Our target is an archaeal FHA domain-containing protein: MGVIDVILLAAGRSSRLGRPKSLVDVDGQPLIQRIISRLHQLGQAEVTVVTNTDLLADIMLFCPSAHVVLNPDPEKGRTGSVQCGLASILERNGRLPKKVLLVPVDRPGWSVKLVSNLLESETSACPVWNDRGGHPLLMVGDDVNAVYLAERDQPLSSLVQRKPMPVDFSWLHLNIDTEADLADLLAASKEDWF

We start from this 77-residue minibinder: MFTRRERRRLLREARRVVRRYRRALREAPYSEDAKRLYRILLIFLRRAEVSSGRDMDPLLELFIKWSARAEEVFARG

Backbone model:
Amino acid sequence: MGVIDVILLAAGRSSRLGRPKSLVDVDGQPLIQRIISRLHQLGQAEVTVVTNTDLLADIMLFCPSAHVVLNPDPEKGRTGSVQCGLASILERNGRLPKKVLLVPVDRPGWSVKLVSNLLESETSACPVWNDRGGHPLLMVGDDVNAVYLAERDQPLSSLVQRKPMPVDFSWLHLNIDTEADLADLLAASKEDWF
Amino acid sequence: MFTRRERRRLLREARRVVRRYRRALREAPYSEDAKRLYRILLIFLRRAEVSSGRDMDPLLELFIKWSARAEEVFARG
């Protein structure tokens, strides 16, 4: 089993929660720690966390097993945050990854089984439930290079040709944005797959 | 908000702090928290050094905040 490169996106600055989404408490742990723990169940995961200036110190202290990188301007587009993560992998490994799993911290609705199946794809892919594409996003081959070389404000959807992978997973679209979402997060956290 | 003179002074002081902790880490074993705090301070300093004018101020404020925490952790060994 080879190394699984993961870019965990935790760079968003605004929160209607009044506190950072990545650090929301889930049964005594910050959300980002629960996500990293689940990622390591995939095998040899190398996790690169992309964060912002305000969260950098906290993320580095909470996530000792991750490579933490700063995007100082995350509002200029998600592609820019992904590029920060890719640059870190390139610097450490001497080359861009052939596959990389893109995981937004505020979209925790995936299981190890779902992602293990996603990782088998030979092309870029995302899970789909109820005719709606979800997360994580797997980027493969030329799509990784295209994202790295793009303008940071160019949307990922214009750069990555994603194969839909239908799943029967009703939690896929769980999104953490407001206080109202925290009840759903707590419910999800009690599921076996969380 | 810092003046231009204050920014230059704070950068000089931040560089001295980072050099002192780098030396300490080379000369003795310290906790993983101390090593991470050193790297955090280094990142804030490097970002401040490439920033200009008022954009530097939040980075210097973060450096000061986390330098106080680093001082506590390094004092423990």

The site centres on a target helix carrying Thr53, Asp54, Leu56, Ala57, Asp58, Met60 and Leu61, joined by strand residue Leu70 and loop residues Pro64, Pro72 and Asp73. The binder meets it with helices 2 and 3. Every structure and binding outcome here comes from computation, and none from experiment. We compare each design with the parent sequence, meaning the best one so far.

We begin with Glu27→Asp in binder helix 1, where the glutamate has no lasting contact with the target. Basically, this substitution pushes predicted binding downward. The variant cannot be placed reliably on the target, and the contacts don't explain why. Glu27 stays.

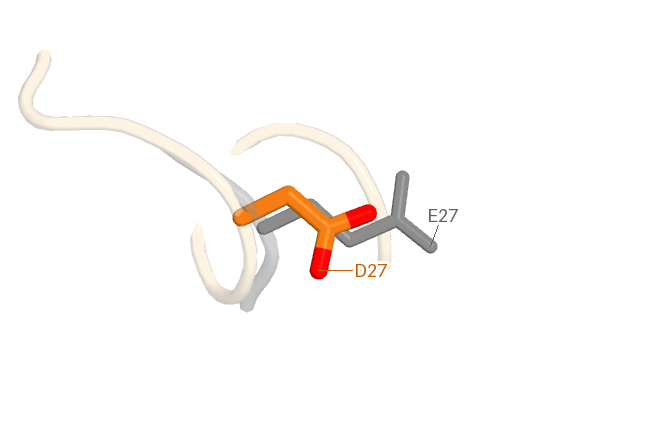
Glu27→Asp, with the old side chain gray and the new one orange; target residues, blue in other close-ups, are too distant to be drawn. Here and below, any dashes link polar atoms that lie close in one sampled model; some don't hold up in repeat predictions, and the text doesn't count them.

Next is Pro58→Arg in helix 3, replacing a proline that makes no consistent target contact. Following this substitution, the complex is predicted to be far more stable. Arg58 forms a salt bridge with target Asp54, and binder Leu59 now rests against target Thr53. The charge pairing probably helps, and removing a proline may also suit the helix. This becomes the parent sequence.

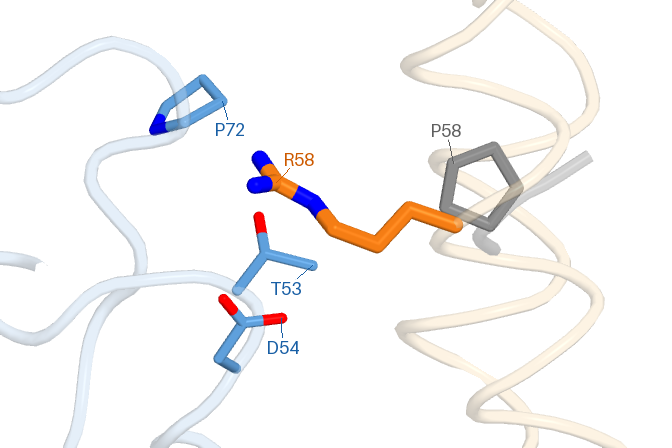
Pro58→Arg, with target Thr53, Asp54 and Pro72.

Arg58→Gly changes that same residue, the partner of target Asp54. With glycine present, modelled binding appears greatly diminished. The position no longer engages the target. Since glycine removes the proline too, the arginine itself seems to matter, although glycine's flexibility may add a cost. We keep Arg58.

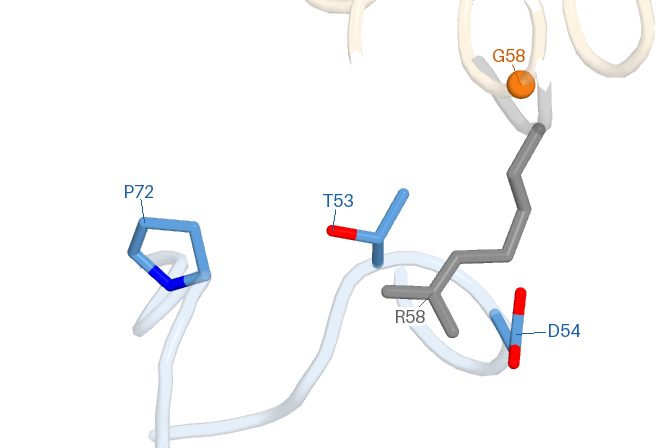
Arg58→Gly, with target Thr53, Asp54 and Pro72.

In helix 2, Phe44→Tyr adds a hydroxyl to a ring lying against target Leu56 and Ala57. The predicted interaction gains strength over the parent sequence. Tyr44 retains both contacts, reaches target Thr53, and hydrogen-bonds to the backbone of Thr53 and Ala57. The hydroxyl likely adds a polar anchor without sacrificing the ring's packing. Tyr44 is carried forward.

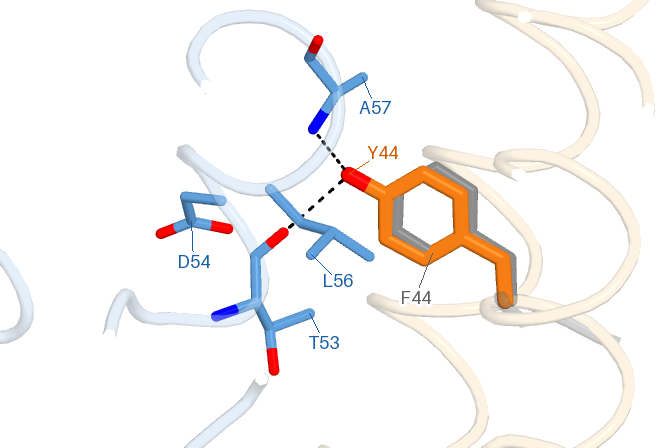
Phe44→Tyr, with target Thr53, Asp54, Leu56 and Ala57.

Tyr44→Met puts a flexible chain in place of that ring beside target Thr53, Leu56 and Ala57. The way I see it, this is a large loss for predicted binding. The binder sits differently, and Met44 only grazes target Ala57 and Met60. Hydrophobicity alone apparently cannot replace the ring and its hydrogen bonds, so tyrosine stays.

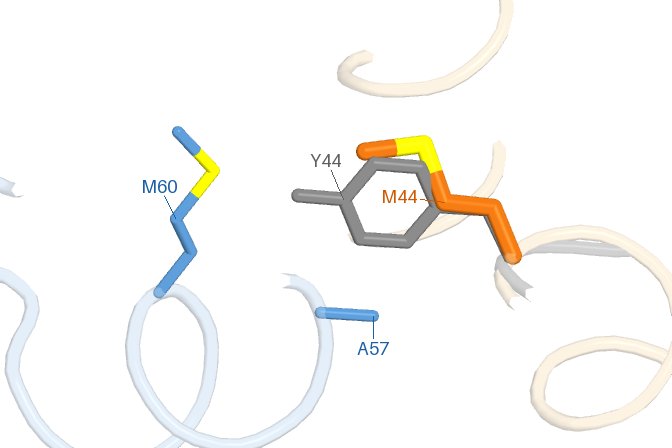
Tyr44→Met, with the old binder laid onto the new pose, beside target Ala57 and Met60.

Now take Ile40→Trp in helix 2, where isoleucine nestles among target Ala57, Met60 and Leu61. Basically, tryptophan sends computed binding sharply downward. No dependable bound arrangement emerges. I suspect the indole is too bulky for this space, and Ile40 remains.

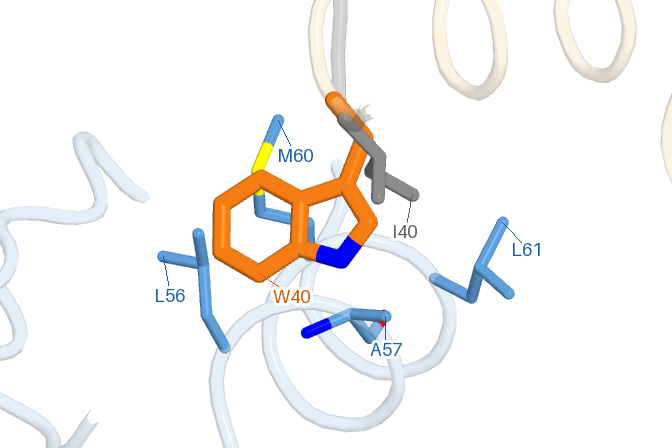
Ile40→Trp, laid onto the parent's pose, with target Leu56, Ala57, Met60 and Leu61.

The next design pairs Arg47→Glu in helix 2 with Asp55→Lys in helix 3. Arg47 touches target Leu70 and Pro72, while Asp55 sits near the likewise negative target Asp73. Following these substitutions, the modelled complex is more stable. Glu47 keeps both contacts, Lys55 forms a salt bridge with Asp73, and binder Ile43 now reaches Leu70. Relief of charge repulsion is a plausible reason, but we cannot credit either substitution alone. Both enter the parent sequence.

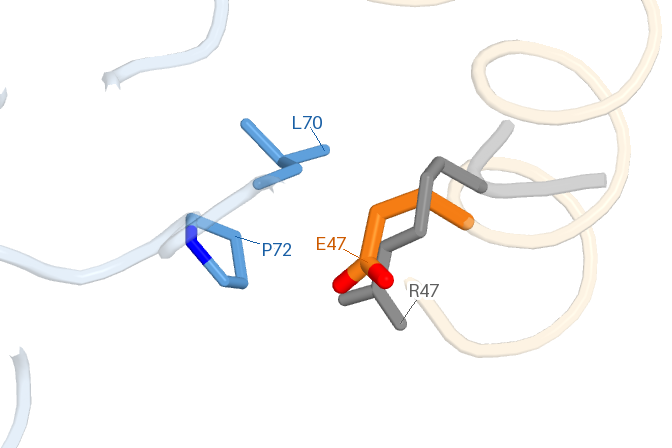
Arg47→Glu, with target Leu70 and Pro72.

Leu62→Phe changes a helix 3 residue that leans on target Thr53. In its presence, predicted binding appears essentially unaffected. Phe62 touches target Asp54 as well as Thr53, but the extra contact seems to add little. The parent sequence keeps leucine.

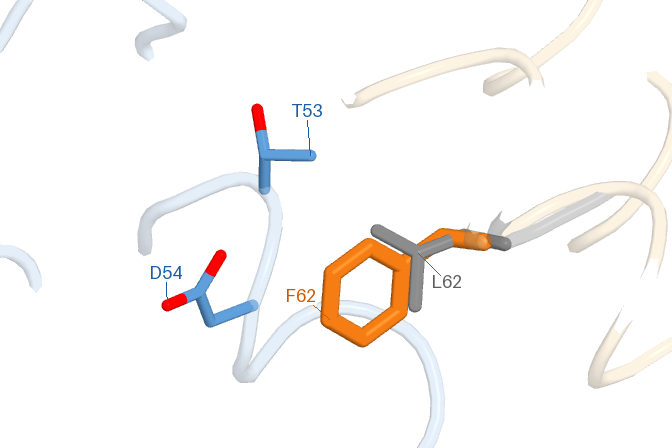
Leu62→Phe, with target Thr53 and Asp54.

Back in helix 2, Glu47→Met replaces the side chain lying on target Leu70 and Pro72. This variant's computed interaction loses strength against the parent sequence. Met47 keeps only Leu70, and binder Ile43 loses its own contact with that residue. Elsewhere, binder Leu37 and Trp66 pick up target Leu61 and Asp58, respectively. Those gains apparently don't offset the losses around Leu70 and Pro72, and Glu47 stays.

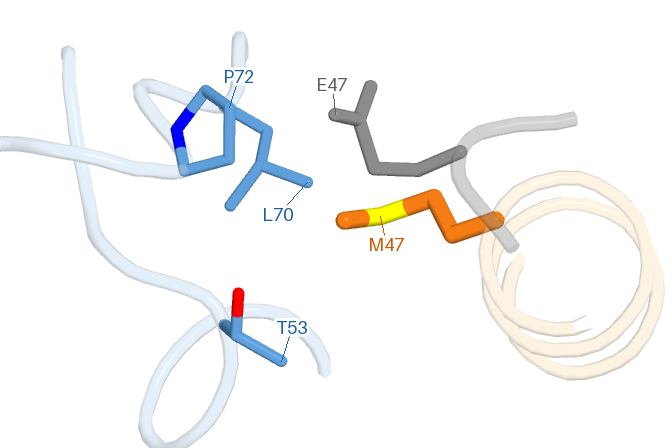
Glu47→Met, with target Thr53, Leu70 and Pro72.

Now consider Arg36→Leu with Glu47→Leu, both in helix 2. Arg36 only brushes target Met60, Leu61 and Pro64, while Glu47 contacts target Leu70 and Pro72. As I read it, the pair is a loss for predicted binding. Leu36 settles against Leu61, but Leu47 misses Pro72, and the surrounding contacts shift just as they do with Met47. That resemblance points toward position 47, though it doesn't clear Leu36. Neither is kept.

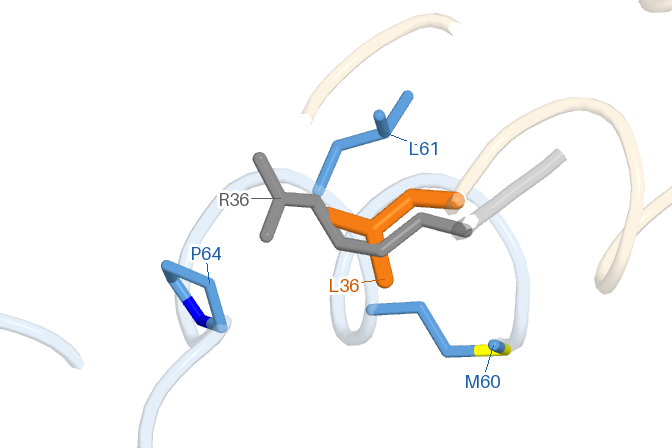
Arg36→Leu, with target Met60, Leu61 and Pro64.

Ile40→Met comes together with Lys55→Arg. The isoleucine covers target Ala57, Met60 and Leu61, and the lysine pairs with target Asp73. Basically, these substitutions drive expected binding steeply downward. There is no trustworthy pose to inspect. Arginine preserves the charge, so I lean toward the loss of isoleucine's branched shape as the cause, but the effects aren't separated. The parent sequence stands.

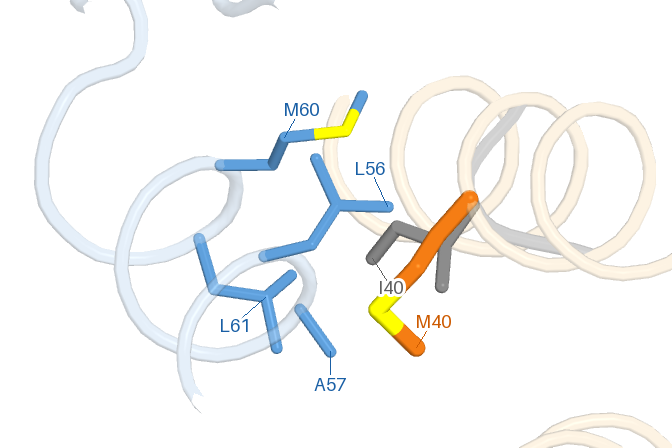
Ile40→Met, laid onto the parent's pose, with target Leu56, Ala57, Met60 and Leu61.

Ile43→Tyr alters the helix 2 residue spanning target Leu56, Met60 and Leu70. Following this substitution, the complex is predicted to be much less stable. The binder's placement becomes uncertain, perhaps because a large ring with a polar tip fits poorly between these hydrophobic side chains. We retain Ile43.

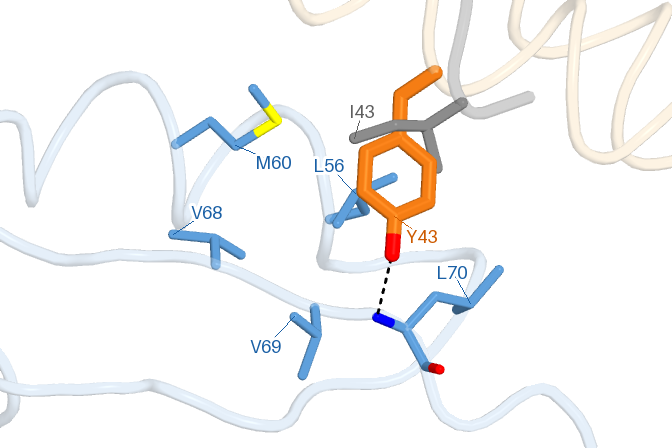
Ile43→Tyr, with target Leu56, Met60, Val68, Val69 and Leu70.

In helix 3, Lys55→Pro replaces the salt-bridge partner of target Asp73. With proline present, computed binding appears about the same. Pro55 makes no persistent target contact, so that bridge seems dispensable. Avoiding a negative charge here may matter more than supplying a positive one. Lys55 stays in the parent sequence.

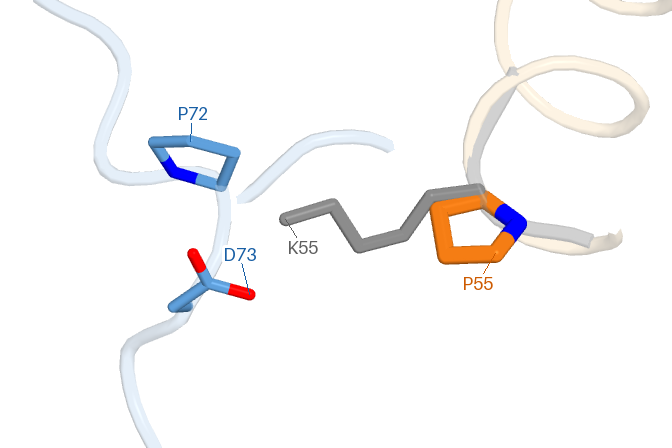
Lys55→Pro, with target Pro72 and Asp73.

Another design combines Tyr44→Val with Trp66→Tyr. Tyr44 holds its hydrogen bonds and packing around target Thr53, Leu56 and Ala57, while Trp66, in helix 3, covers target Ala57 and Leu61. The modelled interaction loses a great deal of strength against the parent sequence. No reliable complex results. Shrinking both aromatics probably removes important packing, though the share belonging to Trp66 is unknown. Both original residues stay.

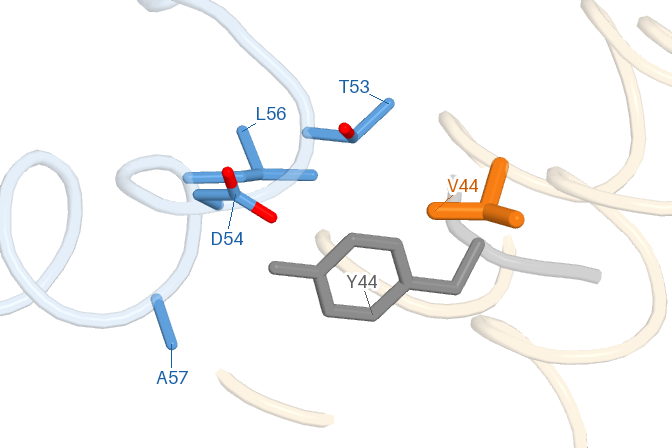
Tyr44→Val, with target Thr53, Asp54, Leu56 and Ala57.

Arg58→Lys and Leu62→Ala change the helix 3 partners of target Asp54 and Thr53, respectively. To my eye, the pair is a non-event for predicted binding. Lys58 preserves the salt bridge, despite lying near the positive target Arg13, and Ala62 scarcely reaches Thr53. Unless opposing effects cancel, either positive residue serves at 58 and bulk matters little at 62. The parent sequence is unchanged.

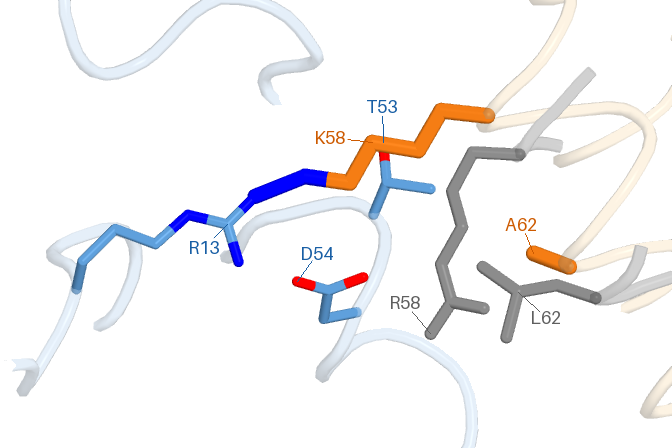
Arg58→Lys and Leu62→Ala, with target Arg13, Thr53 and Asp54.

Now take Tyr44→Glu with Leu62→Ile. Both outgoing residues touch target Thr53, and the tyrosine also meets target Leu56 and Ala57. Basically, this combination pushes predicted binding far downward. The variant has no convincing docked position. Because position 62 tolerates other substitutions, the likelier cause is trading the ring at 44 for a charge beside a hydrophobic surface. Neither is adopted.

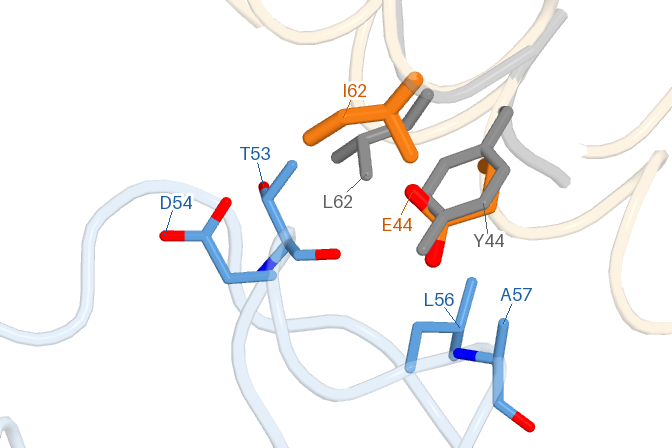
Tyr44→Glu and Leu62→Ile, laid onto the parent's pose, with target Thr53, Asp54, Leu56 and Ala57.

The best design in this series carries Phe44→Tyr, Arg47→Glu, Asp55→Lys and Pro58→Arg. Its interface is modelled with confidence, and it is predicted to bind far better than the start.

Here is its sequence: MFTRRERRRLLREARRVVRRYRRALREAPYSEDAKRLYRILLIYLREAEVSSGRKMDRLLELFIKWSARAEEVFARG

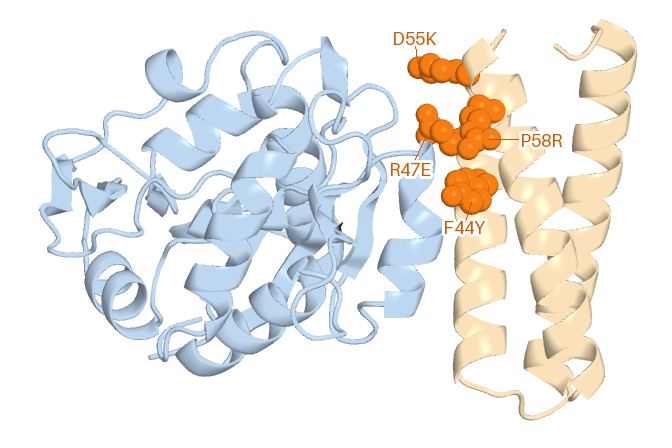
The whole final complex, with the target pale blue, the binder pale orange, and side chains that differ from the start as orange spheres.

So what does this target want from a binder? The predictions favor branched hydrophobic side chains, Ile40 and Ile43, over the target patch formed by Leu56, Ala57, Met60, Leu61 and Leu70. They favor tyrosine at binder position 44, which both packs and hydrogen-bonds to the target backbone, and a positive residue at 58 facing target Asp54. Binder Leu59 and Trp66 add packing, though neither is tested alone.

Toward target Leu70 and Pro72, the predictions prefer a residue at 47 that reaches both, as glutamate does. Binder positions 55 and 62 look more forgiving, although a negative charge at 55, beside target Asp73, is probably unhelpful. Above all, the predictions argue against bulky aromatics at 40 or 43, removing the ring at 44, and giving up the positive charge at 58.